# Substitutions in a minibinder against a Streptomyces SseB domain protein

The target is an SseB protein N-terminal domain-containing protein from Streptomyces, and the sequence shown may be a single domain of it. The binding site spans several strands, their neighboring loops and one helix residue.

Target sequence: MGELARREAANDGAQWVAAAHTDPEQVWREWNQPLAVALVPAGREWDAVAMPYARWQAVEWDMGSGAWINTPVLADETTGQVYLFVPVGTAKNWSEPGTTALGEGSWLVVSKPGGRFRRAVGAWIQPPGLMTRLTDPDQLRASLRHTADCQEDSQ

Starting minibinder, 80 residues: SVVEALERAIARAQAELEAARAAGRPPPAISLQVRAEGEDGEIDTVILTANPSDPDVDRDENYEFASALLDMLLRAVRSR

This is the structural model for those sequences.
């Protein structure tokens, strides 16, 4: 039960990631190389929003646990960036300070969900799976604006 | 063109990585953003910002990681 269920969950997450590429087999080939990371394009199945880890911690707290159920969260630990996955089209009109929106023409470095090899780049904080949902861009935008002054108030 | 400029920047980064490897120096930090102006001034971006000198990873593996990422990025830029 545990091993089979883990393999199926990891396979579903990997399939979700690979489906973003016009040639999903290319993603699997890249994961099968010793490096164990792949490039996947934004703008086809989802857009992405990048922000510093501390910024993400603030919005994660502000939006509450329900907003993050089954939403993928990717990290690049070498640069301290977190990538959130949002609906296609979000990047076209995104202007939130301190964040970068990634749409068509951009690629992300991703590790294989559930893979054996760890890399600091493309590491899943919360991997995709069967029930993957995208992060709500309106809620994210509102939370970014609400938490923008998260510095301790001067007394 | 923006694509040609990015190809040259990637080739420079590849050469710098090879020089560091030959000299026995750690891989240099890589910070490349692929930018192309769209119809409304939108930027097409591939974010490859990485410090391939992970202290928990062997130096040769760090060189291979940096080299492979640059190769993958170059192919992605050319396949547009």
């Amino acid at each position: 039960m545990g091993e089979l269920a883990r393999r199926e969950a990891a396979n579903d997450g990997a399939q979700w990631v690979a489906a973003a590429h016009t040639d999903p087999e290319q993603v699997w080939r890249e994961w099968n190389q010793p490096l164990a990371v792949a490039l996947v394009p934004a703008g086809r199945e989802w857009d992405a929003v990048a922000m510093p880890y501390a910024r993400w911690q603030a919005v994660e707290w502000d939006m509450g646990s329900g907003a993050w159920i089954n939403t993928p969260v990717l990290a690049d630990e070498t640069t301290g960036q977190v990538y959130l996955f949002v609906p296609v089209g979000t990047a076209k009109n995104w202007s939130e300070p301190g964040t970068t929106a990634l749409g068509e023409g951009s690629w992300l470095v991703v590790s294989k969900p559930g893979g054996r090899f760890r890399r600091a780049v493309g590491a899943w904080i919360q991997p995709p799976g069967l029930m993957t949902r995208l992060t709500d861009p309106d809620q994210l935008r509102a939370s970014l604006r609400h938490t923008a002054d998260c510095q301790e108030d001067s007394q | 063109s923006v694509v040609e400029a990015l190809e040259r920047a990637i080739a420079r980064a590849q050469a710098e990585l090879e020089a560091a490897r030959a000299a026995g120096r750690p891989p240099p930090a890589i910070s490349l953003q692929v930018r192309a102006e769209g119809e409304d001034g939108e930027i097409d971006t591939v974010i490859l910002t990485a410090n391939p000198s992970d202290p928990d990873v062997d130096r040769d593996e760090n060189y291979e990681f940096a080299s492979a990422l640059l190769d993958m990025l170059l192919r992605a830029v050319r396949s547009r």

The binder faces this site mainly with its second strand and second helix. All structures and outcomes here are computed, and none is measured. Each mutant carries one substitution and is compared with the working design, the best predicted binder up to that point.

## 1. Glycine in place of Phe65

What happens when glycine replaces Phe65 in the binder's second helix?

Prediction: The modelled interaction gets weaker. Phe65 rests against the target's Leu35, Val37 and Arg119, and glycine has no side chain to cover that surface. The mutant cannot be placed reliably, so lost packing is an inference. The starting sequence remains the working design.

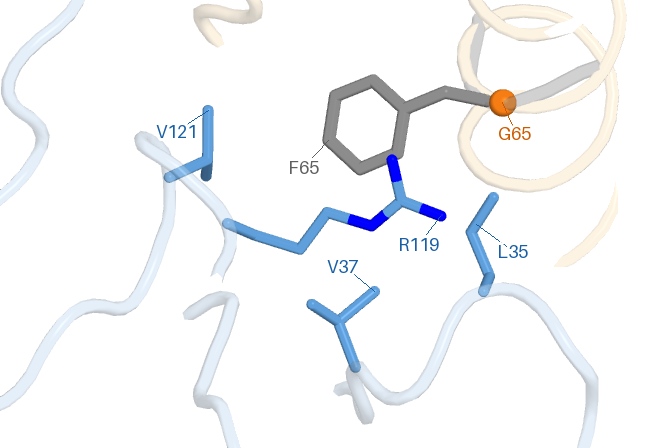
Glycine in place of Phe65, overlaid on the earlier pose near target Leu35, Val37, Arg119 and Val121, with the old residue gray, the new one orange and the target blue. Each close-up shows one of several predicted models, with close polar atoms joined by dashes; the description keeps to bonds found in a majority of the models.

## 2. Glutamine in place of Arg80

How does the binder fare with neutral glutamine instead of its C-terminal Arg80?

Prediction: It comes out far ahead. Arg80 hydrogen bonds to the backbone of target Gly105 and lies against Gly105 and Trp107, whereas glutamine holds no consistent contact.

The gain may come from the binder's second strand. Ile47 now forms a backbone-to-backbone hydrogen bond with target Trp107, the kind that pairs strands. Binder Val46 gains a backbone hydrogen bond to target Ser106 and shifts its packing from Trp107 to Leu102, while binder Thr49 loses contact with target Thr79. Removing the long arginine perhaps lets the strand settle. This mutant becomes the working design.

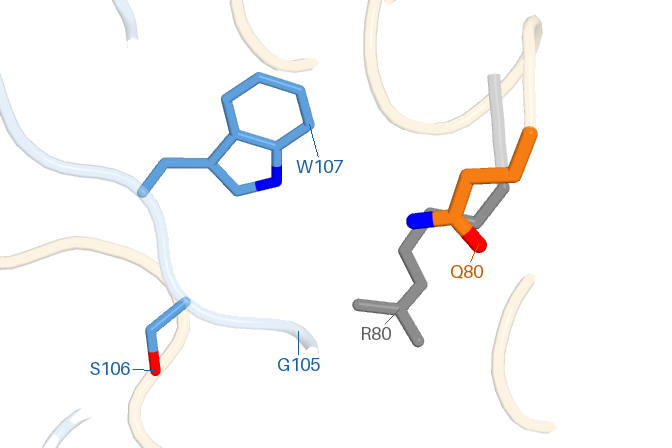
Glutamine in place of Arg80, with target Gly105, Ser106 and Trp107.

## 3. Leucine in place of Asn62

What does nonpolar leucine do in place of Asn62, in the binder's second helix?

Prediction: The calculation strongly disfavors it, and Asn62 stays. The asparagine has no stable partner on the target, and the mutant has no dependable bound arrangement. The contacts do not explain this result.

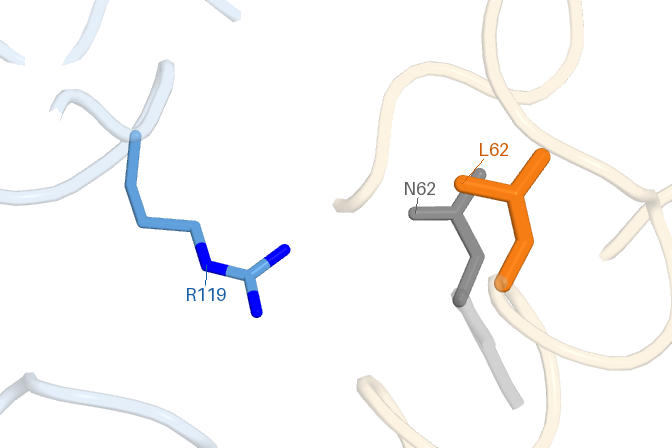
Leucine in place of Asn62, with target Arg119.

## 4. Leucine in place of Asn51

How does leucine compare with Asn51, in the loop after the binder's second strand?

Prediction: The mutant is a much poorer predicted binder and is set aside. Asn51 makes a backbone hydrogen bond to target Asp76 and sits against Thr78 and Thr79. With leucine, the binder's position becomes uncertain. These target residues are all polar, so they plausibly suit an amide better than a hydrocarbon.

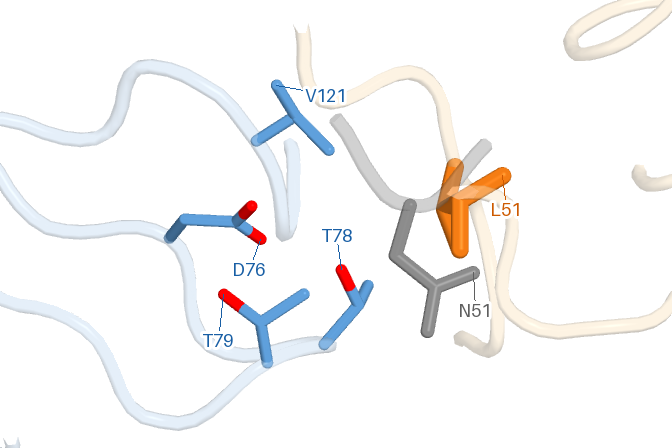
Leucine in place of Asn51, with target Asp76, Thr78, Thr79 and Val121.

## 5. Phenylalanine in place of Leu69

What follows from putting phenylalanine at Leu69 of the binder's second helix?

Prediction: The modelled interaction gets much weaker, so Leu69 is retained. Leucine meets target Val109 in a hydrophobic contact. Phenylalanine is also hydrophobic, yet yields no convincing complex, perhaps because its rigid ring needs more room than this spot offers.

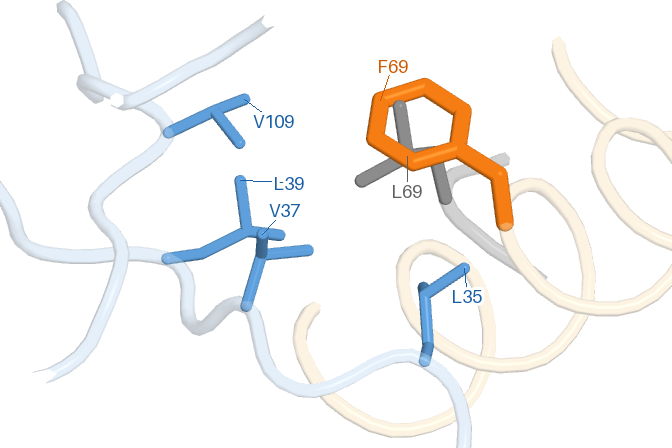
Phenylalanine in place of Leu69, with target Leu35, Val37, Leu39 and Val109.

## 6. Serine in place of Ala36

Serine adds a hydroxyl group to Ala36, in the binder's first strand. What is the effect?

Prediction: The substitution is favored by the calculation. Neither residue is in regular contact with the target, so the interface offers no explanation, though an effect on the binder's own fold is possible. Ser36 joins Gln80 in the working design.

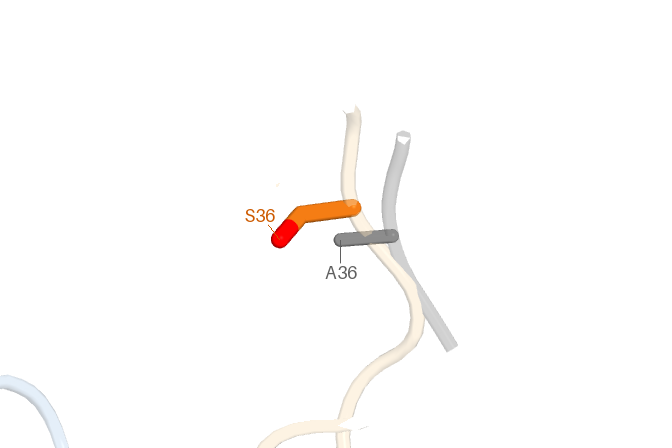
Serine in place of Ala36, with no target residue near enough to draw.

## 7. Glutamine in place of Leu48

How does glutamine perform in place of Leu48, on the binder's second strand?

Prediction: It falls far behind and is dropped. Leu48 only grazes the target's Leu39, Trp107 and Val109, but with glutamine the binder has no well-defined placement. A polar amide probably gives up water beside this hydrophobic patch without finding hydrogen bonds in return.

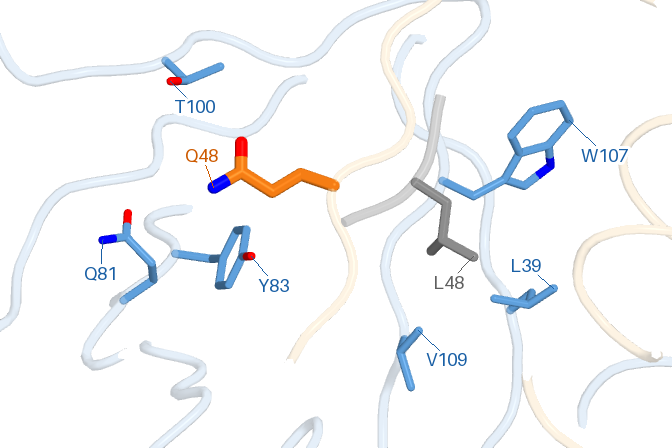
Glutamine in place of Leu48, with target residues including Leu39, Tyr83, Trp107 and Val109.

## 8. Aspartate in place of Glu39

Aspartate keeps the charge of binder loop residue Glu39 but is one carbon shorter. How does it fare?

Prediction: It is predicted to be very harmful, and Glu39 remains. Glutamate brushes target Lys92, while aspartate keeps no consistent contact. Elsewhere, binder Asn51 loses its packing against target Thr78. Shorter reach may contribute, but these small changes hardly account for so large an effect.

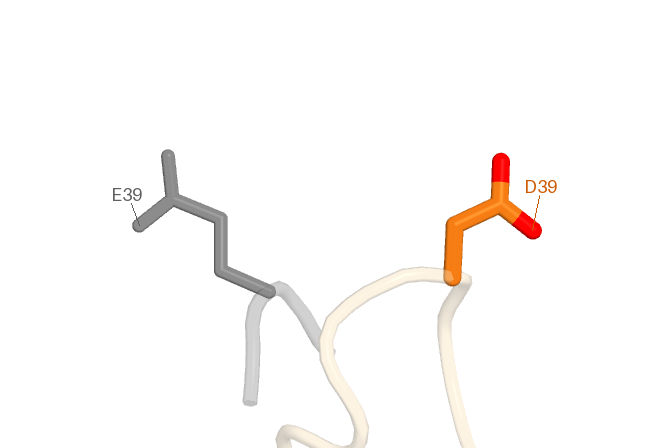
Aspartate in place of Glu39, with the old binder overlaid on the new pose and no target residue near enough to draw.

## 9. Lysine in place of Met72

What happens with lysine instead of Met72, in the binder's second helix?

Prediction: The mutant is heavily disfavored by the calculation and is not kept. Met72 nestles against target Glu30 and Leu39. Lysine could in principle pair with the glutamate, but no reliable complex emerges. The likely difficulty is burying a charge beside Leu39, where methionine supplies a flexible, nonpolar chain.

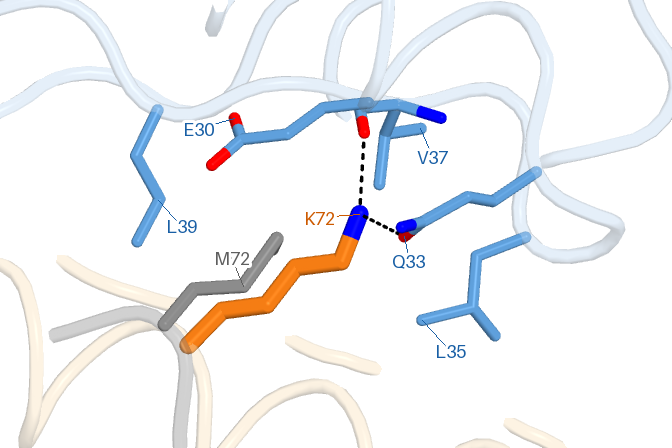
Lysine in place of Met72, with target Glu30, Gln33, Leu35, Val37 and Leu39.

## 10. Phenylalanine in place of Gln80

How does phenylalanine compare with Gln80 at the binder's C-terminus?

Prediction: It makes a far poorer predicted binder, so Gln80 stays. Glutamine is in only faint contact with target Trp107 in the working design. Two aromatic rings might stack, but the mutant's binding mode is unresolved. Since arginine also trails glutamine, this position seems to prefer a neutral, polar residue of moderate size.

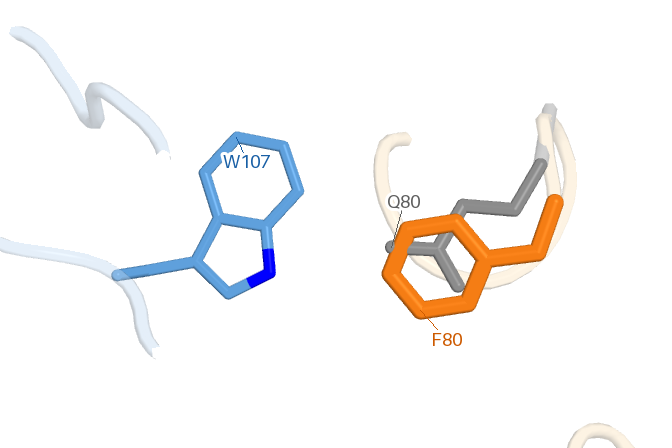
Phenylalanine in place of Gln80, overlaid on the earlier pose beside target Trp107.

## 11. Serine in place of Thr45

What is the effect of serine in place of Thr45, on the binder's second strand?

Prediction: The modelled interaction weakens sharply, and Thr45 is kept. Threonine lies against target Gly105, while the mutant cannot be positioned with confidence. Serine retains the hydroxyl but lacks the methyl group, which may both supply packing and help hold the strand's shape.

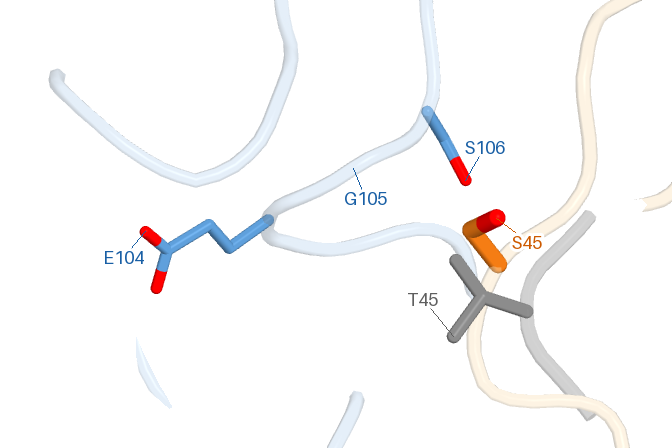
Serine in place of Thr45, with target Glu104, Gly105 and Ser106.

## 12. Lysine in place of Ala50

How does the binder respond to lysine instead of Ala50, at the end of its second strand?

Prediction: It comes out well behind the working design, which is unchanged. Ala50 lightly touches target Asp76 and Val109. Despite the nearby negative charge, lysine gives no trustworthy bound structure. Its long, charged side chain may fit badly in a confined, partly hydrophobic space.

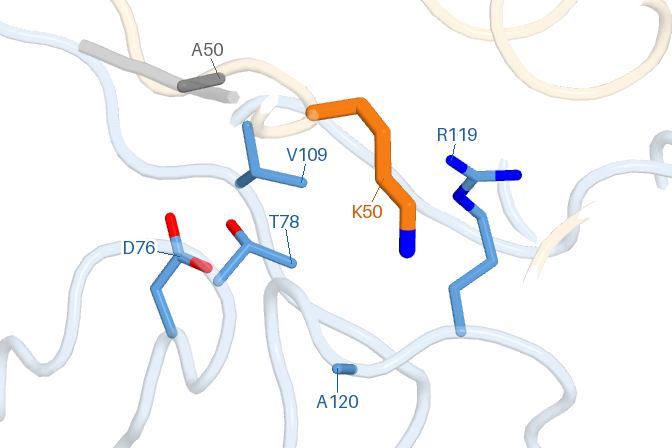
Lysine in place of Ala50, overlaid on the earlier pose with target Asp76, Thr78, Val109, Arg119 and Ala120.

## 13. Leucine in place of Thr45

What does the larger, nonpolar leucine do in place of binder Thr45?

Prediction: It is predicted to be highly harmful and is discarded. Threonine's contact with target Gly105 gives way to an uncertain complex. Serine is smaller and leucine larger, but both lack threonine's branch at the beta carbon, suggesting that this strand-favoring shape matters.

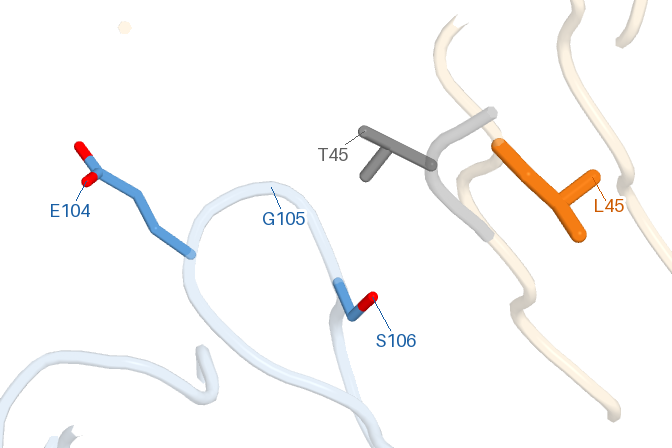
Leucine in place of Thr45, with target Glu104, Gly105 and Ser106.

## 14. Isoleucine in place of Phe65

How does aliphatic isoleucine compare with the binder's aromatic Phe65?

Prediction: The calculation disfavors it by a wide margin, and Phe65 remains. In the working design, the ring spans target Leu35, Val37, Arg119 and Val121. Isoleucine, like glycine, leaves the binder without a clear placement. This patch appears to need a broad, flat side chain as well as a hydrophobic one.

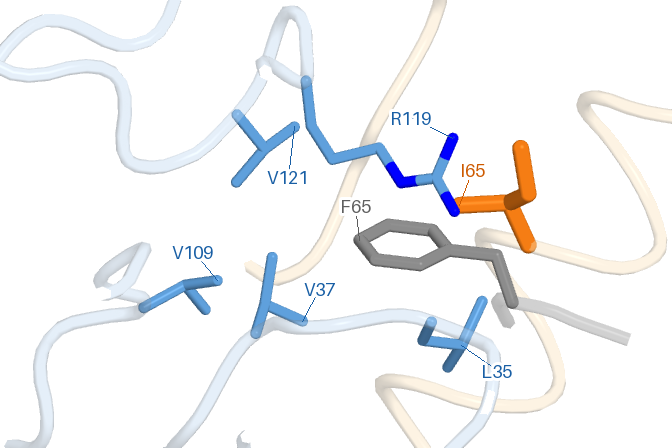
Isoleucine in place of Phe65, with target Leu35, Val37, Val109, Arg119 and Val121.

## 15. Tryptophan in place of Leu73

What happens when tryptophan replaces Leu73 in the binder's second helix?

Prediction: The result is a much poorer predicted binder, so leucine stays. Leu73 fits against target Leu39 and Trp107, and no dependable arrangement is found for the mutant. As at binder position 69, a large ring probably crowds a space that leucine already fills.

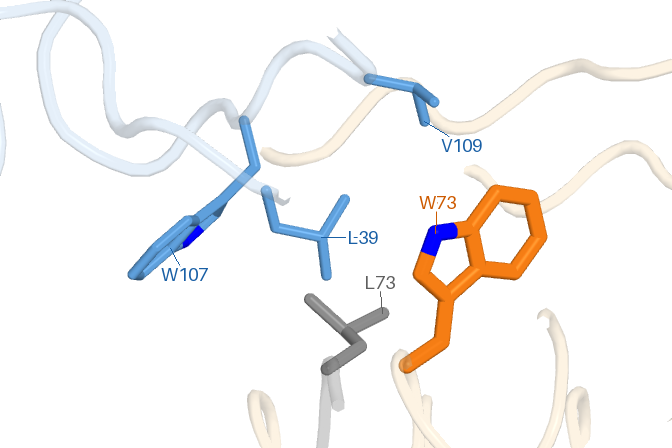
Tryptophan in place of Leu73, with target Leu39, Trp107 and Val109.

## 16. Valine in place of Ala50

How does valine fare in place of Ala50, on the binder's second strand?

Prediction: The modelled interaction gets stronger. Alanine only skims target Asp76 and Val109, whereas valine makes a packing contact with target Val121. Its two extra methyl groups plausibly fill a small gap without lysine's length or charge, and its branching suits a strand. Val50 enters the working design.

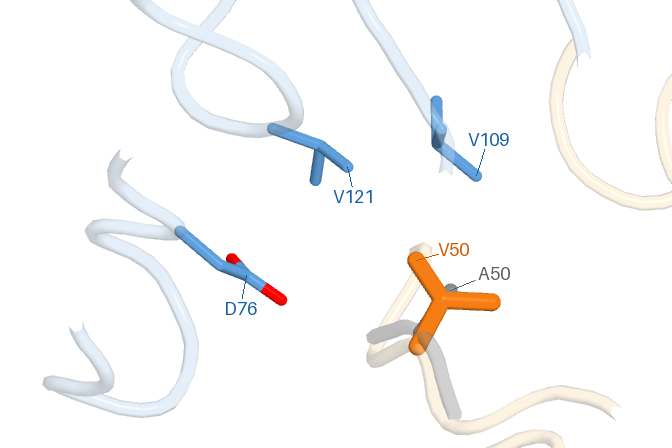
Valine in place of Ala50, with target Asp76, Val109 and Val121.

## 17. Glycine in place of Glu42

What follows from putting glycine at Glu42, early in the binder's second strand?

Prediction: The mutant comes out far behind, and Glu42 is retained. Although Glu42 forms a salt bridge with target Lys92 in the starting design, it has no persistent contact in the working design, and neither does glycine. Binder Leu48 even gains packing against target Trp107, so the contacts leave the outcome unexplained. Glycine's flexibility may loosen the strand.

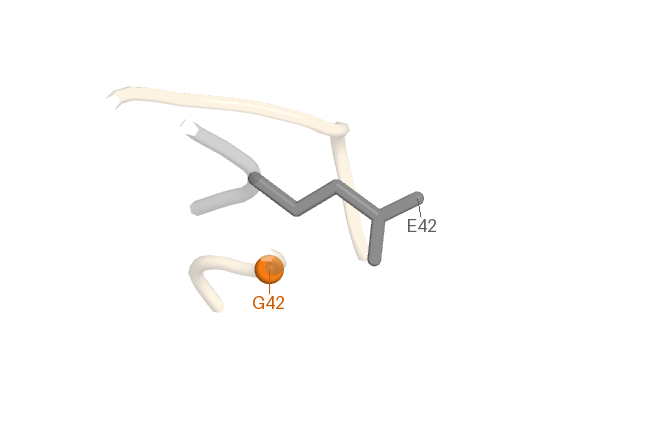
Glycine in place of Glu42, with no target residue near enough to draw.

## The resulting design

The best design overall is mutant 16, with serine in place of Ala36, valine in place of Ala50 and glutamine in place of Arg80. It is a far better predicted binder than the starting design, and its interface is modelled with confidence.

Final sequence: SVVEALERAIARAQAELEAARAAGRPPPAISLQVRSEGEDGEIDTVILTVNPSDPDVDRDENYEFASALLDMLLRAVRSQ

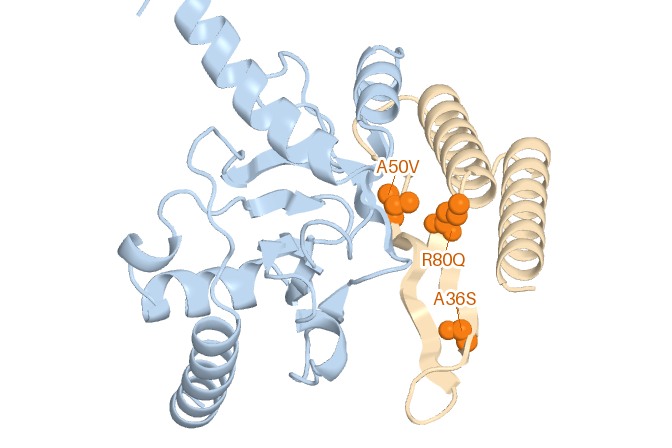
The whole final complex, with the target pale blue, the binder pale orange and the side chains that differ from the start as orange spheres.

## What this target wants from a binder

The predictions favor a binder strand that hydrogen bonds through its backbone, from Val46 and Ile47 to the target's Ser106 and Trp107. Along that strand, they favor beta-branched Thr45 against target Gly105, nonpolar Leu48, and compact Val50 against target Val121. Just beyond it, polar Asn51 meets target Thr78.

On the binder's second helix, they favor a closely fitted hydrophobic face. Aromatic Phe65 covers target Leu35, Val37, Arg119 and Val121, and uncharged Met72 lies against target Glu30, Ala38 and Leu39. Binder Leu69 meets target Val109, while binder Leu73 meets target Leu39 and Trp107. The binder's Ala68 and Ala76 complete this face, though no mutant tests them.

The predictions disfavor large rings at binder positions 69, 73 and 80, lysine at 50 or 72, glutamine at 48, leucine at 51, and loss of the ring at 65 or the threonine at 45. They also prefer Ser36, Glu39, Glu42, Asn62 and Gln80 to the alternatives tried, so a binder residue with little target contact is not necessarily free to change.